# Mutations in a nanobody directed at an aryl-sulfate sulfotransferase

A helical leucine, flanked by glutamates and a phenylalanine, marked the binding site on the target, an aryl-sulfate sulfotransferase from Rhodobacterales. Every structure and binding outcome described here was computed rather than measured.

Target sequence, possibly a single domain: MRPRKRSLILNGHNTSVSLEDLFWEELKNIAKEEELSINQLVAKIDESRNFEKSGLATELREFVLKHHLKKK

Starting nanobody: QLQLVESGGGLVQAGGSLRLSCTASGSVGYAGWFRQGPGKEREFVAYIGSSGRDTYYADSVKGRFTISRDNAKNTLYLQMNSLKSEDTAVYYCAAFLSIRGRLQIVWGKGTRVTVSS

Residues are numbered sequentially along each chain, not by an antibody scheme. In the starting complex, binder Y30, F96 and L103 surrounded target L22, while binder F34, F44, I105 and W107 covered the helix bearing target L65, H68 and L69. Each variant was compared with its parent, the best design at that point.

## Q104N

Binder Q104 only grazed target H68. The Q104N variant was predicted to engage the target about as strongly as the parent and was not kept. N104 made the same marginal contact, suggesting that the length of this amide side chain mattered little.

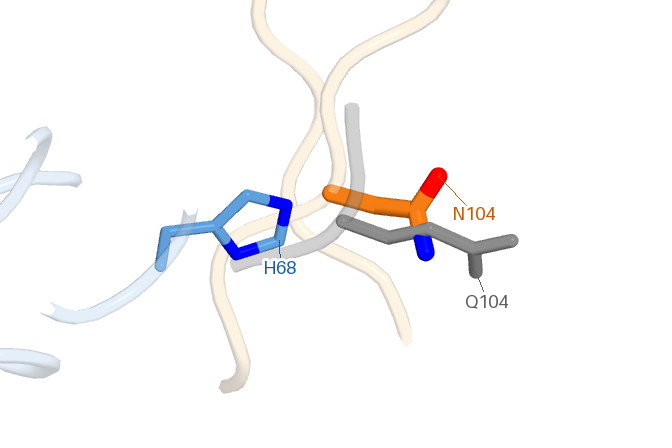
Q104N beside target H68, with the old side chain in gray, the new one in orange and the target in blue. These views use one predicted model apiece and draw its polar contacts as dashes; some don't hold up in repeat predictions, and the text doesn't count them.

## S98V

Binder S98 lay at the edge of contact with target L22. According to the structural model, S98V left binding essentially unaffected, and serine was retained. V98 found no stable partner, so its added hydrophobic surface probably went unused.

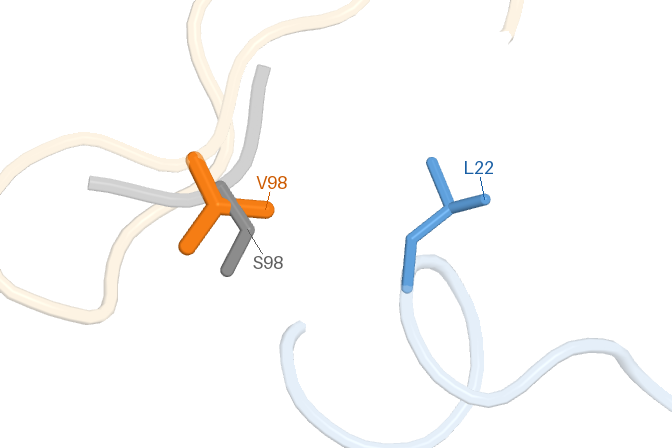
S98V with target L22.

## Y30H+Q104H

Binder Y30 hydrogen-bonded to the backbone of target M1 and lay against target M1, E20 and L22, while Q104 brushed target H68. With Y30H+Q104H, the binder was expected to grip about as tightly as the parent, which stayed in place. H30 still touched target M1 and L22 but lacked the hydrogen bond, H104 remained peripheral, and binder Y47 stopped resting on target R61. The smaller ring appeared to be an adequate substitute.

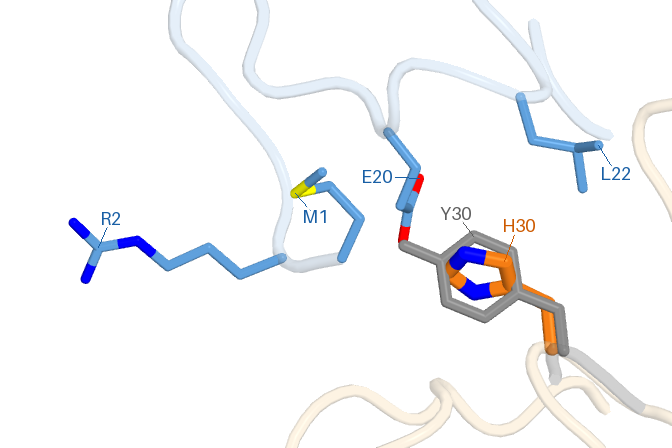
Y30H with target M1, R2, E20 and L22.

## R102L+L103K

Binder R102 formed salt bridges with target E26 and E33 and touched target N29. L103 sat among target L22, E26 and H68, with backbone hydrogen bonds to E26 and H68. R102L+L103K sharply lowered predicted affinity and was discarded. No reliable complex emerged. Either removing the salt bridges or putting a charge in the leucine's place could have been responsible.

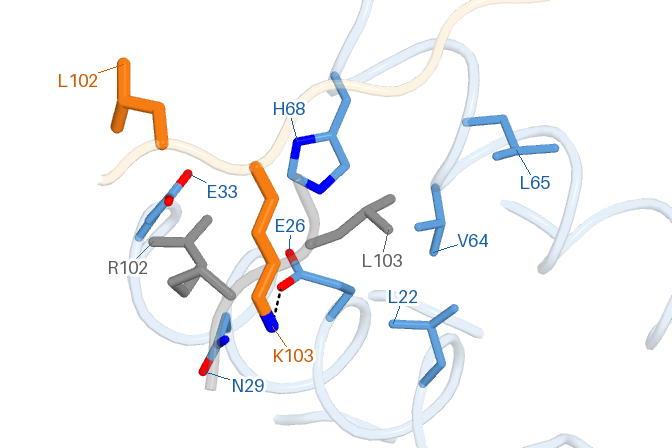
R102L+L103K with target L22, E26, N29, E33, V64, L65 and H68.

## F96N

Binder F96 rested against target L22. F96N greatly weakened modelled binding and was rejected. The variant could not be placed on the target with confidence. Because the mutation came alone, it suggested that a small polar amide could not replace a nonpolar group beside the target leucine.

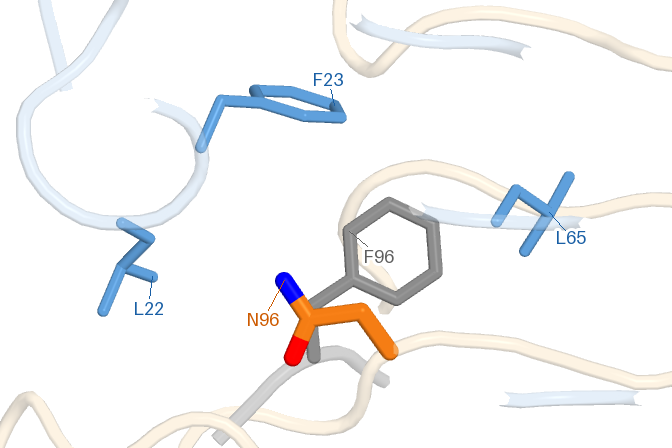
F96N with target L22, F23 and L65.

## F96Y+L103G

Binder F96 and L103 both contacted target L22, and L103 also reached target E26 and H68. Computation suggested far poorer binding for F96Y+L103G, so the parent stood. The binding geometry was uncertain. Glycine may have left a cavity, or the tyrosine hydroxyl may have been unwelcome in nonpolar surroundings, and these effects were not separated.

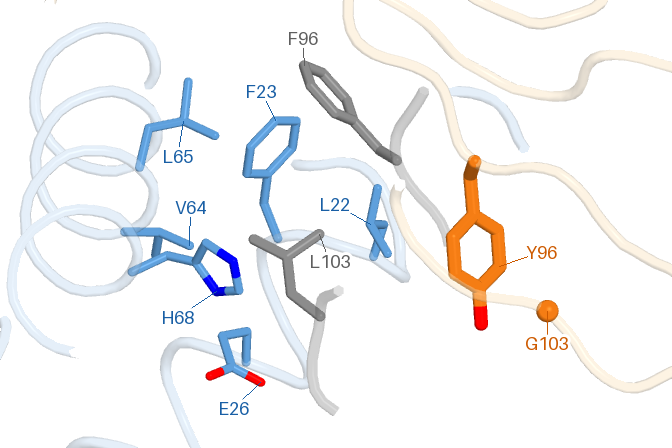
F96Y+L103G laid onto the parent's pose, with target L22, F23, E26, V64, L65 and H68.

## G101A+L103N

Binder G101 made a backbone hydrogen bond to target N29, and L103 lay between target L22, E26 and H68. The G101A+L103N variant was predicted to engage the target far less strongly than the parent and was dropped. Its contacts could not be assigned. Asparagine is near leucine in size but polar, which may have spoiled the fit, although alanine could also have strained the loop.

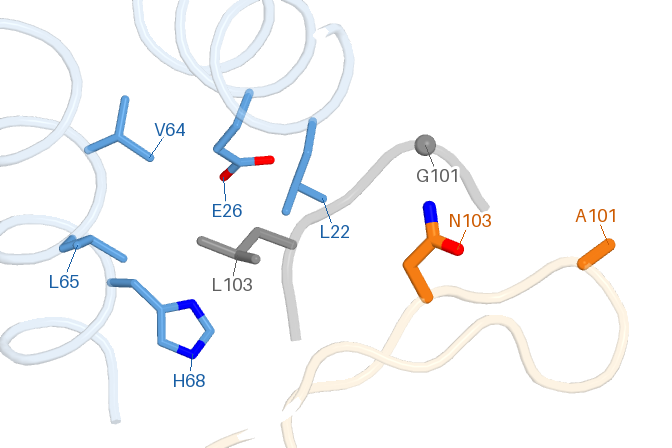
G101A+L103N laid onto the parent's pose, with target L22, E26, V64, L65 and H68.

## G29K+F96L

Binder G29 had no persistent contact, whereas F96 met target L22. According to the structural model, G29K+F96L increased binding, and this variant became the parent. L96 kept the contact with target L22, K29 had no steady partner, and binder Y47 no longer leaned on target R61. Position 96 evidently did not need an aromatic ring, but the contacts did not explain the gain or assign it to either mutation.

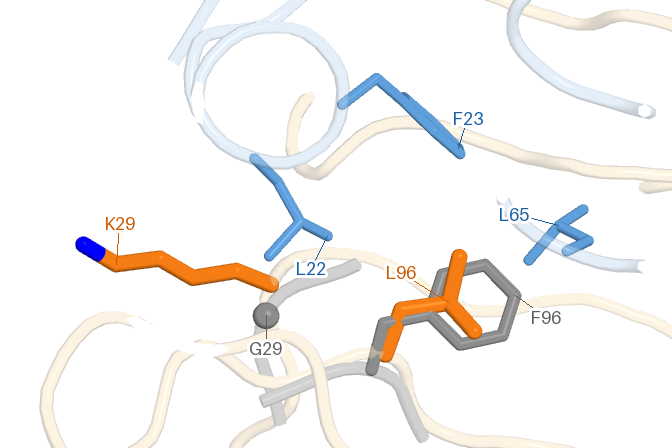
G29K+F96L with target L22, F23 and L65.

## Y47S+L96K

Binder Y47 hydrogen-bonded to target E20 and lay against target E20 and F23, while L96 touched target L22. With Y47S+L96K, the binder was expected to grip far more loosely than the parent, and neither mutation was kept. No dependable pose was found. Loss of the tyrosine ring and a charge beside target L22 were both plausible causes.

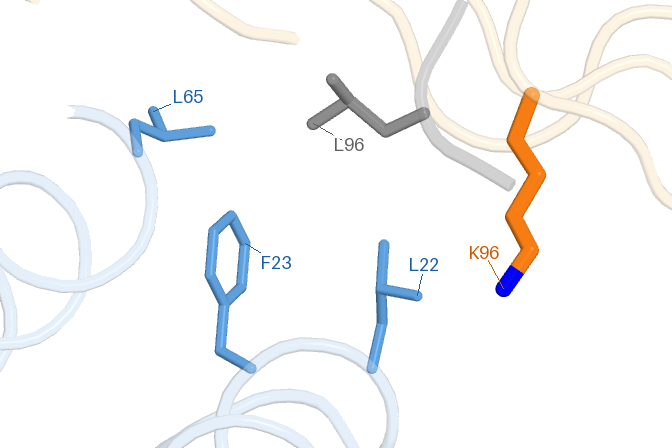
L96K laid onto the parent's pose, with target L22, F23 and L65.

## A31G+S50F

Binder A31 made no stable contact, and S50 only skimmed target M1. A31G+S50F raised predicted affinity and was carried forward. G31 remained out of steady contact, but F50 settled against target M1, as did binder K29. An aromatic ring suits methionine's flexible, nonpolar side chain and may explain the gain, though a contribution from glycine could not be excluded.

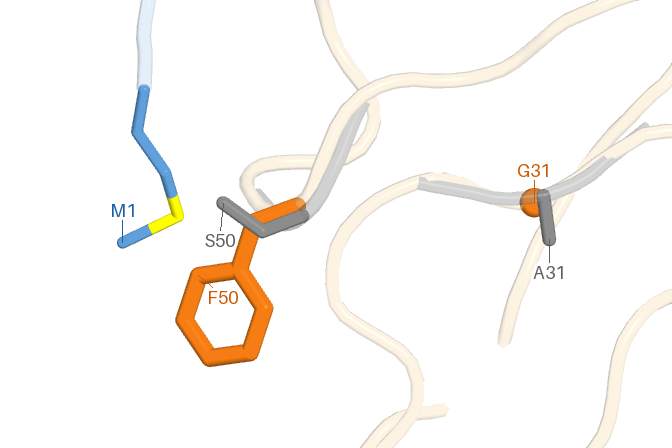
A31G+S50F with target M1.

## Y30K

Binder Y30 still contacted target M1, E20 and L22 and hydrogen-bonded to the M1 backbone. Y30K severely weakened predicted binding and was rejected. The model yielded no trustworthy arrangement. Despite the nearby target glutamate, a flexible, charged chain was probably a poor replacement for a ring against target L22.

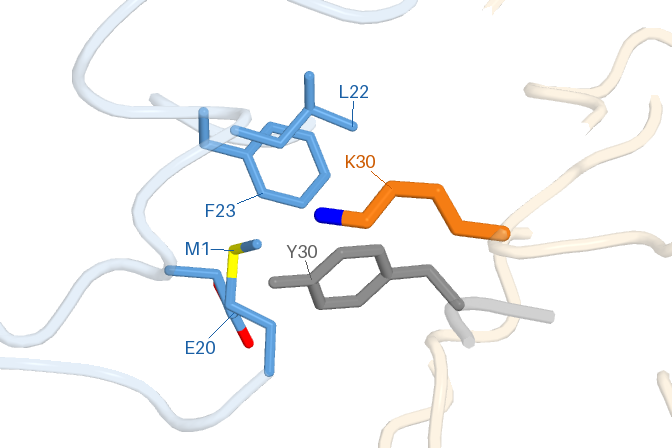
Y30K with target M1, E20, L22 and F23.

## Y47N+Q104Y

Binder Y47 engaged target E20 and F23, while Q104 scarcely reached target H68. Modelling Y47N+Q104Y suggested much poorer binding, and the parent was retained. The new interface was undefined. Asparagine may have been too short to cover target F23, but the bulky tyrosine at position 104 could also have interfered.

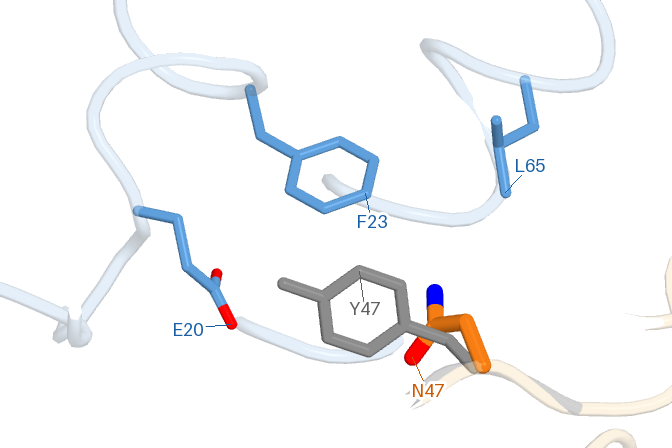
Y47N laid onto the parent's pose, with target E20, F23 and L65.

## Y47K+Q104N

This variant again replaced binder Y47, the partner of target E20 and F23, and Q104, near target H68. The Y47K+Q104N variant was predicted to engage the target much less strongly than the parent and was set aside. It had no credible pose. Since Q104N alone had been neutral in the starting design, Y47K was the likelier cause. A possible charge pair with target E20 apparently could not make up for the ring.

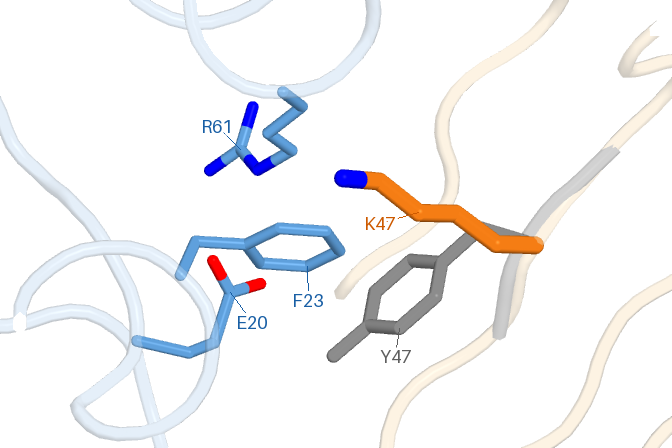
Y47K laid onto the parent's pose, with target E20, F23 and R61.

## L103I

The side chain of binder L103 contacted target L22, E26 and H68. According to the structural model, L103I decreased binding, so leucine stayed. I103 preserved the backbone hydrogen bonds but traded side-chain contact with target H68 for target F23. Among other shifts, binder F50 lost target M1, L96 moved from target F23 to L65, and D59 exchanged a hydrogen bond to target S54 for contact with target K53. Branching closer to the backbone may have altered how the whole binder sat.

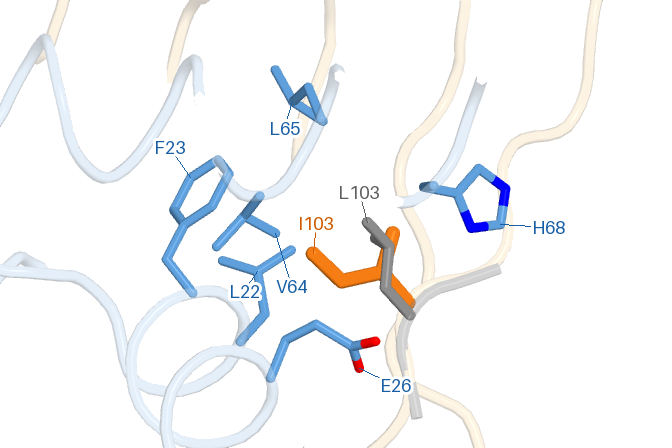
L103I with target L22, F23, E26, V64, L65 and H68.

## Y30H

Binder Y30 spanned target M1, E20 and L22, with its hydrogen bond to the M1 backbone. With Y30H alone, the binder was expected to grip more tightly than the parent, which it replaced. H30 touched only target L22, and binder Y56 took over from Y47 in contacting and hydrogen-bonding to target E20. The smaller ring may have permitted this rearrangement. The earlier neutral result for Y30H+Q104H could have reflected either Q104H or the different parent.

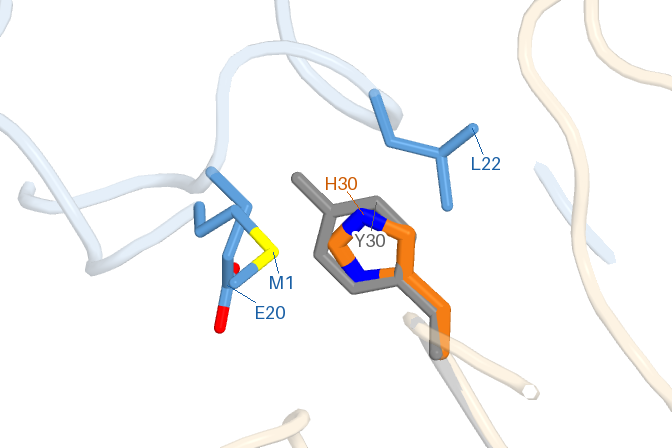
Y30H with target M1, E20 and L22.

## L96K

In this parent, binder L96 lay against target L22 and F23. L96K drastically lowered predicted affinity and was not adopted. No well-defined complex resulted, probably because burying a charge against these nonpolar residues was too costly. This mutation alone might therefore have accounted for the Y47S+L96K result.

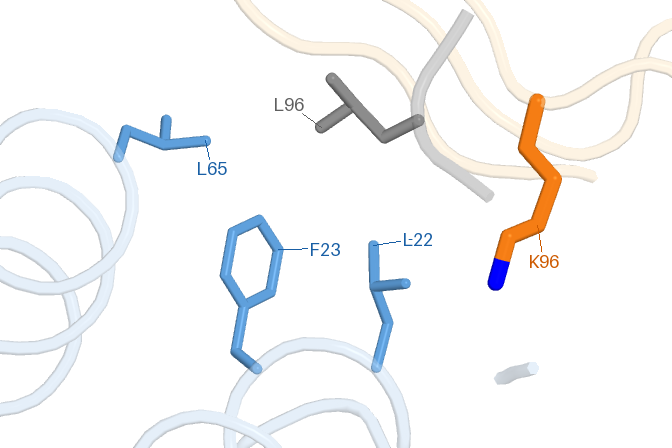
L96K laid onto the parent's pose, with target L22, F23 and L65.

## G29K+Y30H+A31G+S50F+F96L

The best design overall combined these mutations. It had a confidently modelled interface and was predicted to bind far better than the starting nanobody.

Final sequence: QLQLVESGGGLVQAGGSLRLSCTASGSVKHGGWFRQGPGKEREFVAYIGFSGRDTYYADSVKGRFTISRDNAKNTLYLQMNSLKSEDTAVYYCAALLSIRGRLQIVWGKGTRVTVSS

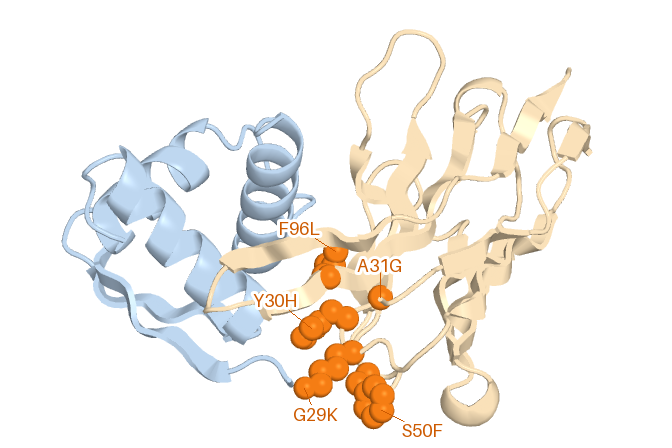
The final complex, with the target in pale blue, the binder in pale orange and side chains that differ from the start as orange spheres.

## What the predictions favored

The predictions favored nonpolar cover for target L22 and F23. Binder position 96 accepted leucine or phenylalanine, but not asparagine or lysine. Position 103 did best with leucine, and even isoleucine fell short. Position 30 suited a ring, with histidine preferred in the final background. Tyrosine appeared worth keeping at position 47, although it was never replaced alone.

Around this core, the favored design placed binder F50 and K29 against target M1, each having arrived with another mutation, and Y56 hydrogen-bonded to target E20 and R61. It retained the salt bridges from binder R102 to target E26 and E33, and the contacts of binder F34, F44, I105 and W107 along target L65, H68 and L69, none of which was tested individually. Valine at binder position 98 and asparagine at 104 made little difference.

The changes to avoid were charged or small polar side chains facing the target's hydrophobic patch. Although glutamates bordered it, every variant with lysine at binder position 30, 47, 96 or 103 was predicted to bind far more weakly than its parent.